# Fitting an antibody Fv to an expansin domain

The target was the expansin-like EG45 domain of Arabidopsis thaliana Expansin-A21: EGACGYGDLNKHGYGLATAALSTALFNSGASCGACYEIMCSPNPQGCLSGSIKITATDLCPPGSAWCYLPNKHFDLSLPMFIKIAQVKAKMVPVRYRRVPCAKTGG

The starting binder was this antibody Fv: VH: EVQLVQSGAEVKKPGSSVKVSCKASGGTSDDYLYSWVRQAPGQGLEWMGGINSIFGTTNYAQKFQGRVTITADESTSTAYMELSSLRSEDTAVYYCARIDFYRFQPGRVSISWGQGTLVTVSS VL: NFMLTQPHSVSESPGKTVTISCTRSSGRFRFDYAYWYQQRPGSAPTTVIYRSKNLSSGVPDRFSGSIDSSSNSASLTISGLKTEDEADYYCQSADEDTVIFVFGGGTKLTVL

Co-folded model of the target and the binder:
Amino acid sequence: EGACGYGDLNKHGYGLATAALSTALFNSGASCGACYEIMCSPNPQGCLSGSIKITATDLCPPGSAWCYLPNKHFDLSLPMFIKIAQVKAKMVPVRYRRVPCAKTGG
Amino acid sequence: EVQLVQSGAEVKKPGSSVKVSCKASGGTSDDYLYSWVRQAPGQGLEWMGGINSIFGTTNYAQKFQGRVTITADESTSTAYMELSSLRSEDTAVYYCARIDFYRFQPGRVSISWGQGTLVTVSS
Amino acid sequence: NFMLTQPHSVSESPGKTVTISCTRSSGRFRFDYAYWYQQRPGSAPTTVIYRSKNLSSGVPDRFSGSIDSSSNSASLTISGLKTEDEADYYCQSADEDTVIFVFGGGTKLTVL
Repeated sequence: EGACGYGDLNKHGYGLATAALSTALFNSGASCGACYEIMCSPNPQGCLSGSIKITATDLCPPGSAWCYLPNKHFDLSLPMFIKIAQVKAKMVPVRYRRVPCAKTGG
Repeated sequence: EVQLVQSGAEVKKPGSSVKVSCKASGGTSDDYLYSWVRQAPGQGLEWMGGINSIFGTTNYAQKFQGRVTITADESTSTAYMELSSLRSEDTAVYYCARIDFYRFQPGRVSISWGQGTLVTVSS
Repeated sequence: NFMLTQPHSVSESPGKTVTISCTRSSGRFRFDYAYWYQQRPGSAPTTVIYRSKNLSSGVPDRFSGSIDSSSNSASLTISGLKTEDEADYYCQSADEDTVIFVFGGGTKLTVL
């Protein structure tokens, strides 16, 4: 399931720690499988301290306003979003960086 | 679930314009795209263009560039498609469709279709 | 811009499986999702598959979608065919960069 062709994300060990990327971040699929650390910054209103680590598994859907160039946007599940921001913020500015992916057992 | 209700059938003369409305009800998303799709008698579906809810950005199929204008009025939850310089080959059923996007459910979309509006262009 | 090519018609017997292809002329289906719509005579289209593989609400799981990168095509597969599946089927895709959507020419499915 998703543009990267990973099928059922739970069967591939990704769970809820995944993100869909805007076109600018997706880089024509080169970002598939890349891991990012994301933190809410620099907006103090609505931000929580700390960061999350996610795996890029998808391109956000065509026609969504935030997916278009030049926007750099991460679509997060609610459980992941609330780790870095209050839900009522709906959308927060973030800083992000590429990080090594965590190894899975086996 | 978003429901889309379109304006009624119209009979038009060549050279005139038609404006079809599409009123939405329901829905919880603020990020959505209206699309307009037409279908000539016995023919397939043909995408004409669309407008997004956040920025009001329009995109048109090249075939219709210059003749179609798509607008939306957020206060009435209504999208419009106006096609000018009508010709007999513009006789078709015109559908609106709406794709809704969900902020905390990455990749999820919902797609709703209007009932269609027959536009007949005859002399 | 690109074109989507579908067979004009396909037919198969009740209980069997049919696959309807949709070949994209340029760009990659893998990154620009395929959508599938069903249209019964006299009715508005309804959505069967969104984003290549996801069933719309209320669609039986005997419908499925797939992408084949080597042929740059999308497929709609209907197993356990029923007479109620007789309809026109359209694929659709978009270029994410331009947000231009394109329909295939449509396929008439006959269930004999």

Binder residues are marked HC (heavy chain) or LC (light chain), and unmarked residues belong to the target. Numbering is sequential along each chain. All structures and changes in binding were computed, and none was checked by experiment.

The site centered on a target loop running from D58 to L69. In the starting model, HC F101 lay against P61 through S64, while HC I54 and HC F55 covered A65 and W66. To one side, HC F104 met a largely hydrophobic patch formed by L78, F81, V87 and K90. The light chain reached D58, L59 and the surface around T23 and F26. Each candidate was built on the best design so far, the incumbent, and compared with it.

## The central loop

The first candidate, HC F101->Q / LC F101->R, was far inferior by the score. Both phenylalanines had rested on P62, and the new sequence could not be placed reliably on the target. Aromatic rings stack well on proline, so polar replacements may have removed important packing, though neither substitution was tested alone.

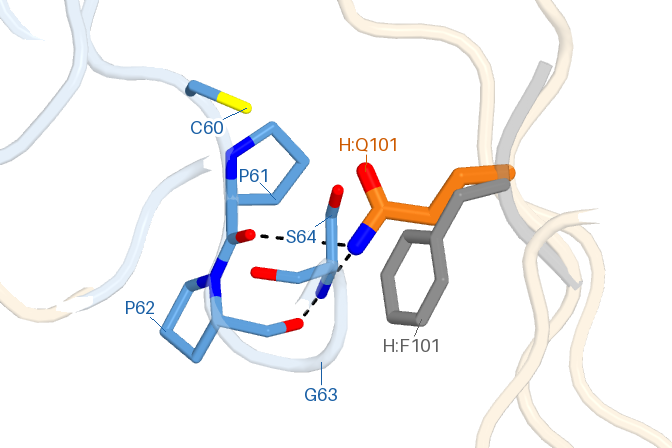
HC F101->Q beside target residues C60 to S64, with the old side chain in gray, the new one in orange and the target in blue. Each close-up shows one of several predicted models, with close polar atoms joined by dashes; the text goes by what most predictions agree on, which may be fewer bonds.

HC L33->E, in CDR-H1, also sharply reduced predicted binding. The leucine had only grazed G63, and no dependable complex emerged with glutamate. So slight a contact does not explain so large a loss.

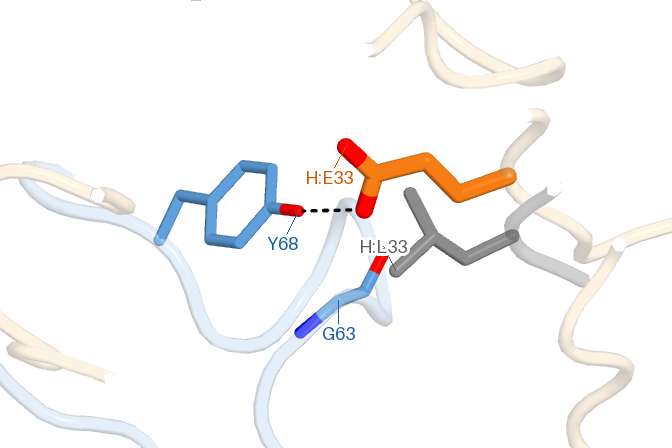
HC L33->E near target residues G63 and Y68.

The predicted effect of HC D31->N / HC R103->W / LC Y33->V was negative. The asparagine kept the hydrogen bonds to S64 and the A65 backbone, and the tryptophan reached W66 and M91 as well as K90. Valine, however, lost the tyrosine's packing on A3 and P62 and its hydrogen bonds to D58 and the A3 backbone. That loss plausibly outweighed the gains, although contacts changed elsewhere too.

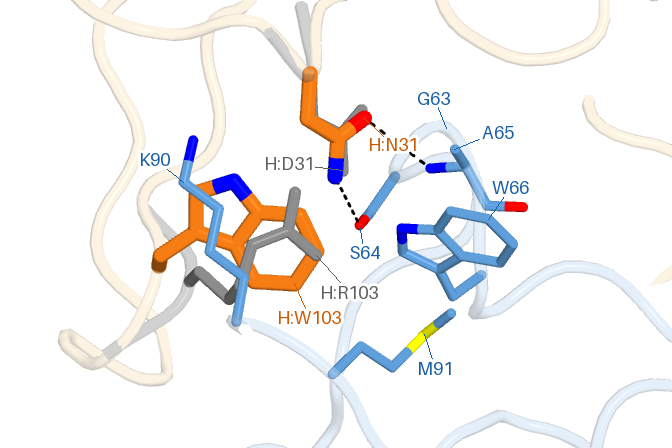
HC D31->N and HC R103->W with target residues S64, A65, W66, K90 and M91.

## CDR-H3, CDR-L3 and the flanking patches

HC F104->Y / LC E96->W was predicted to be strongly deleterious. The phenylalanine had occupied the L78 patch, and the glutamate had lain against T23 and L59. With no trustworthy model of the new complex, a buried hydroxyl and an oversized tryptophan both remained possible causes.

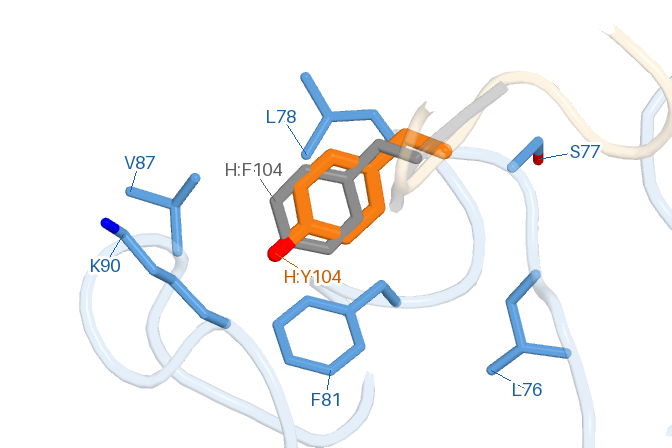
HC F104->Y among target residues L78, F81, V87 and K90.

HC P106->M left predicted binding essentially unchanged. The proline had sat on D75, L76 and S77, whereas methionine reached L9 in a shifted pose. HC R103 gained a salt bridge to D75 while LC R51 lost one to D58, so gains and losses may have cancelled. The proline stayed.

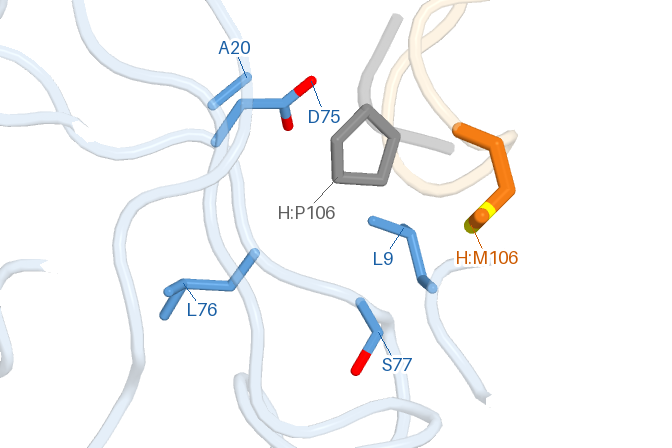
HC P106->M with target residues L9, D75, L76 and S77.

HC L33->R / HC R103->P was predicted to be neutral, leaving the starting design as incumbent. HC R33 skimmed G63 just as leucine had, and HC P103 gave up K90 for a faint touch on L76. This suggested that the original arginine's contact with K90 was dispensable.

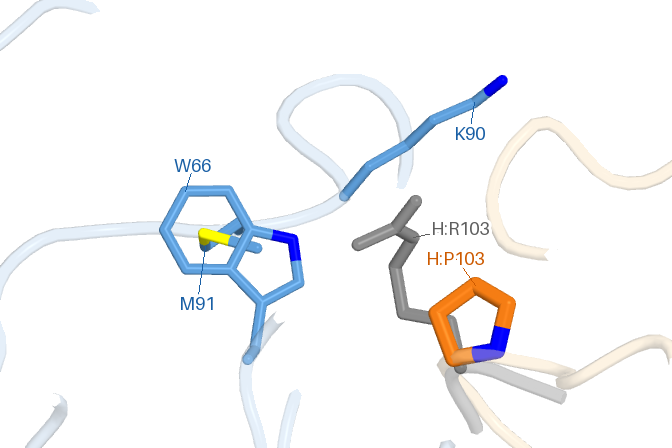
HC R103->P near target residues W66, K90 and M91.

With HC R103->P / LC E96->Y, predicted binding improved, and this candidate became the incumbent. The proline again made little contact, while the tyrosine kept T23 and L59 and added F26. An aromatic ring probably suits this fairly nonpolar surface better than a carboxylate. The previous candidate points toward the tyrosine as the source of the gain, but does not isolate it.

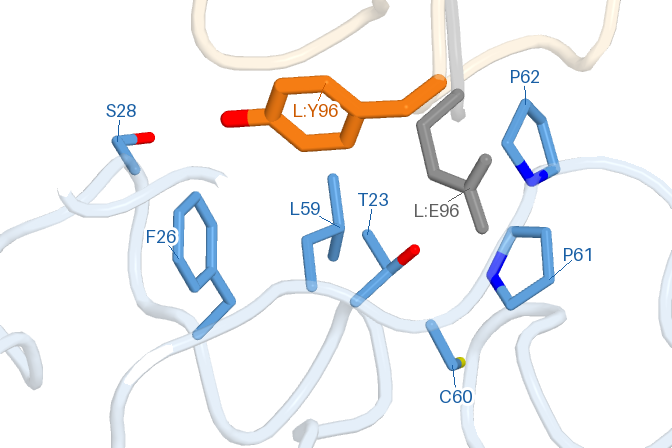
LC E96->Y with target residues T23, F26 and L59 to P62.

LC R28->I / LC D97->I was slightly superior by the score and was carried forward. Neither residue at LC 28 held a contact with the target, and LC I97 brushed T23 and L69 much as the aspartate had. Removing charges at the rim may have helped, but the contacts offered no clear explanation.

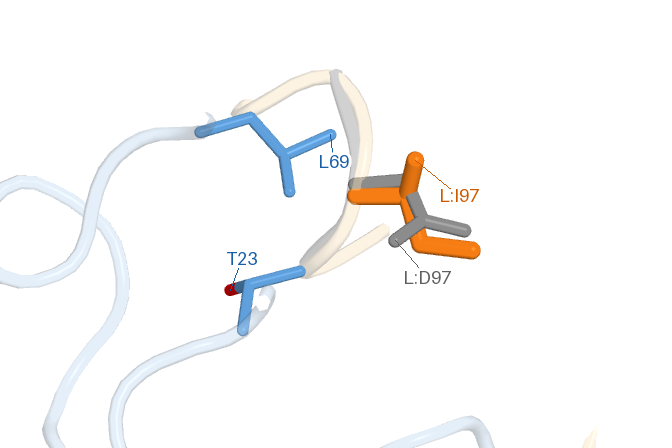
LC D97->I beside target residues T23 and L69.

## Around L78 and G63

HC F104->H had a small positive predicted effect and entered the incumbent. Histidine kept the packing on L78 and F81, but not on V87 and K90. It made hydrogen bonds to the backbones of L76 and K90, while its own backbone bonded to D75 and L78. These polar interactions apparently made up for the smaller hydrophobic footprint.

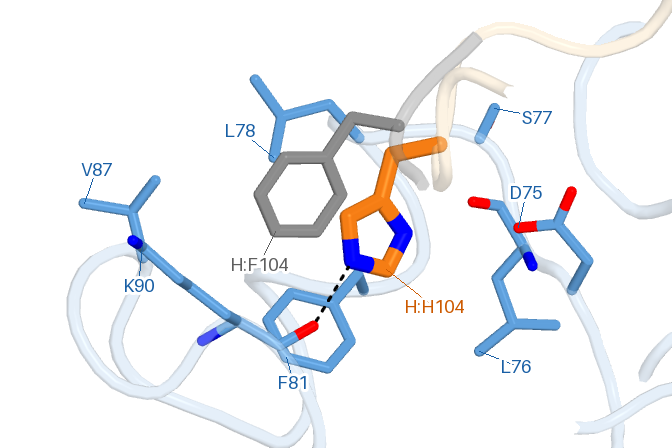
HC F104->H with target residues D75, L76, L78, F81 and K90.

HC L33->E / HC H104->F / LC S52->N was predicted to be beneficial, and all three substitutions were kept. The restored phenylalanine regained packing on V87 and K90 and retained only the backbone hydrogen bond with L78. HC E33 lay against G63, as the leucine by then did, and LC 52 had no lasting target contact before or after.

The result was surprising, since the glutamate alone had fared very badly and histidine had just edged out phenylalanine. The altered background may have changed what these positions preferred, but the contacts did not reveal which substitution helped.

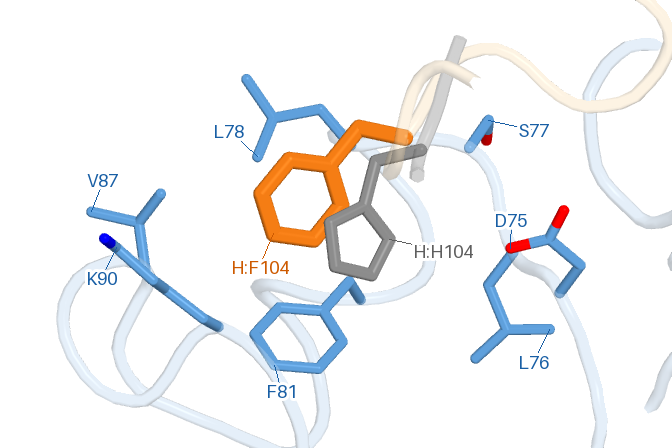
HC H104->F among target residues L78, F81, V87 and K90.

Predicted binding was greatly reduced by HC D31->S / HC F101->Q / HC Q105->V. In the incumbent, the aspartate had hydrogen-bonded to S64 and the A65 backbone, the phenylalanine had covered G63 and S64, and HC Q105 had scarcely reached L76. No convincing pose was found afterward. Glutamine at HC 101 had now appeared in two steep losses, which casts suspicion on it, though both involved other substitutions.

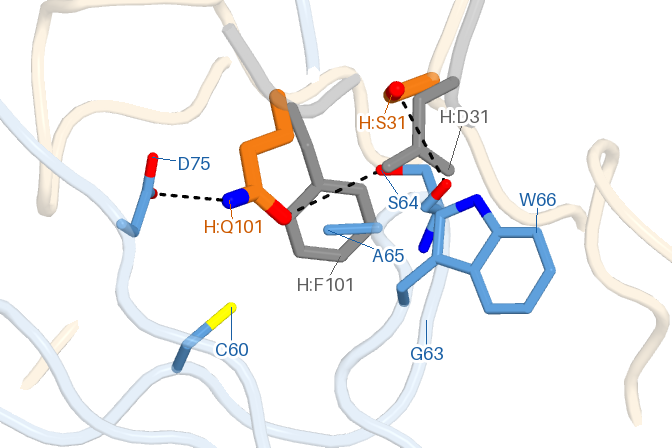
HC D31->S and HC F101->Q beside target residues G63 to W66.

HC F101->Y / HC F104->G / LC F31->P had a strongly negative predicted effect. It disturbed aromatic contacts on the central loop, on the L78 patch and on A3, F26, S28 and G29, where LC F31 had rested. The resulting complex was too uncertain to interpret. Glycine offers no side chain for packing and proline restricts a loop's shape, so several causes were plausible.

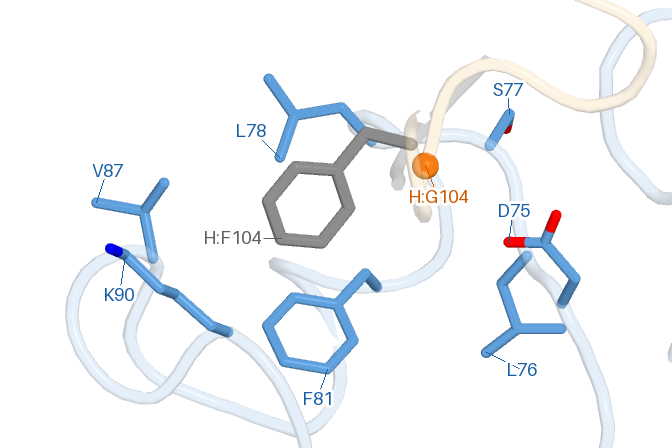
HC F104->G with target residues L78, F81, V87 and K90.

## The rim and the surroundings of P62

HC N59->V / LC I97->L was level with the incumbent by the score and was not adopted. HC 59 remained at the fringe of Y68, while the leucine exchanged isoleucine's packing on L69 for glancing contacts with T23, S28 and L69. These edge positions seemed tolerant of modest changes.

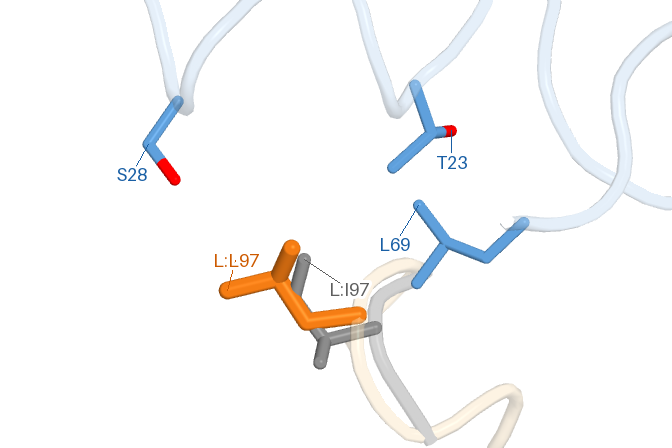
LC I97->L near target residues T23, S28 and L69.

For HC Q105->L / LC K53->N, predicted binding was about unchanged, and the incumbent stood. The leucine lost a marginal contact with L76, and the asparagine replaced lysine's salt bridge to E1 with a hydrogen bond. LC R30 formed its own salt bridge to E1, perhaps compensating, while HC F104 lost its backbone bond with L78.

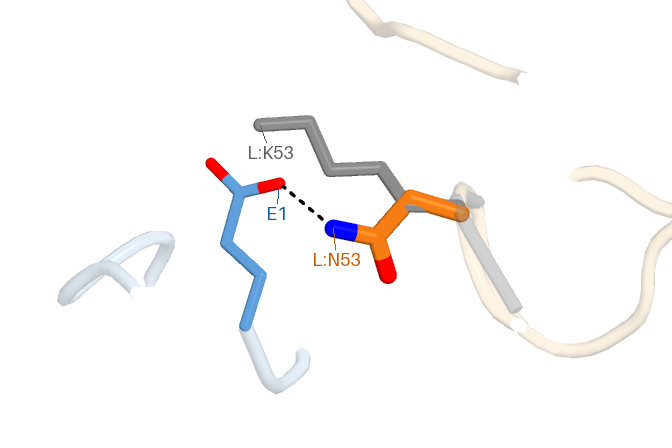
LC K53->N beside target residue E1.

LC F101->Y was predicted to be slightly beneficial and was retained. By this stage the phenylalanine had no stable target contact, whereas tyrosine just reached P62 and G63. The hydroxyl may have supplied a little extra reach while preserving the ring, although such light contact is thin evidence.

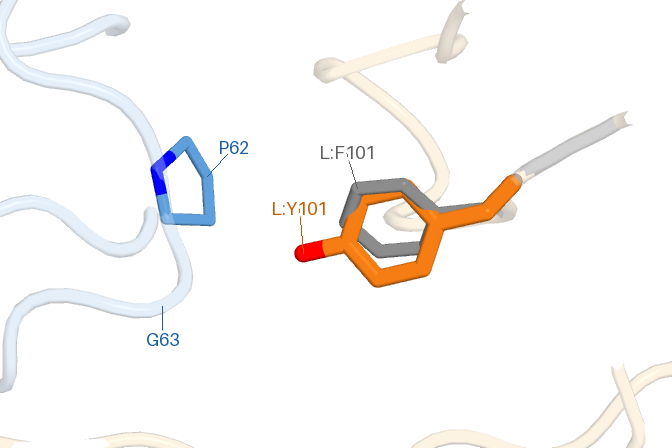
LC F101->Y next to target residues P62 and G63.

## The assembled interface

That last candidate was the best overall, far superior to the start by the score: VH: EVQLVQSGAEVKKPGSSVKVSCKASGGTSDDYEYSWVRQAPGQGLEWMGGINSIFGTTNYAQKFQGRVTITADESTSTAYMELSSLRSEDTAVYYCARIDFYPFQPGRVSISWGQGTLVTVSS VL: NFMLTQPHSVSESPGKTVTISCTRSSGIFRFDYAYWYQQRPGSAPTTVIYRNKNLSSGVPDRFSGSIDSSSNSASLTISGLKTEDEADYYCQSADYITVIYVFGGGTKLTVL

It carried HC L33->E / HC R103->P and LC R28->I / LC S52->N / LC E96->Y / LC D97->I / LC F101->Y, and its interface was modelled with confidence.

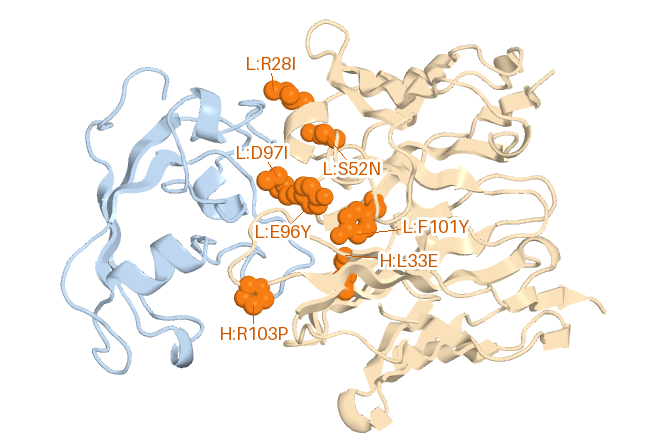
The final complex, with the target in pale blue, the binder in pale orange and side chains that differ from the start as orange spheres.

## What this target wants

The predictions favor aromatic side chains around the central loop. In the final model, HC F101 covered G63 and S64, HC F55 joined HC I54 on A65 and W66, and LC Y96 had settled onto L59, P61 and P62. Hydrogen bonds complemented this packing, from HC D31 to S64 and A65 and from LC Y33 to D58 and L59. Those contacts suggest keeping a short polar residue at HC 31 and tyrosine at LC 33.

On the flanks, the predictions favor a compact ring at HC 104, either phenylalanine or histidine, against L78 and F81. The best design also kept LC F31 on F26 and placed an aliphatic residue at LC 97 beside L69. Tyrosine was slightly preferred at LC 101, while positive charge at HC 103 and LC 53 appeared optional.

The main thing to avoid is stripping the rings from HC 101, HC 104, LC 31, LC 33 or LC 101, though that evidence came entirely from combined substitutions. Pairing HC Y104 with LC W96 was also disfavored. Glutamate at HC 33 calls for caution, because it was predicted to be very harmful in the starting design yet was part of the best one.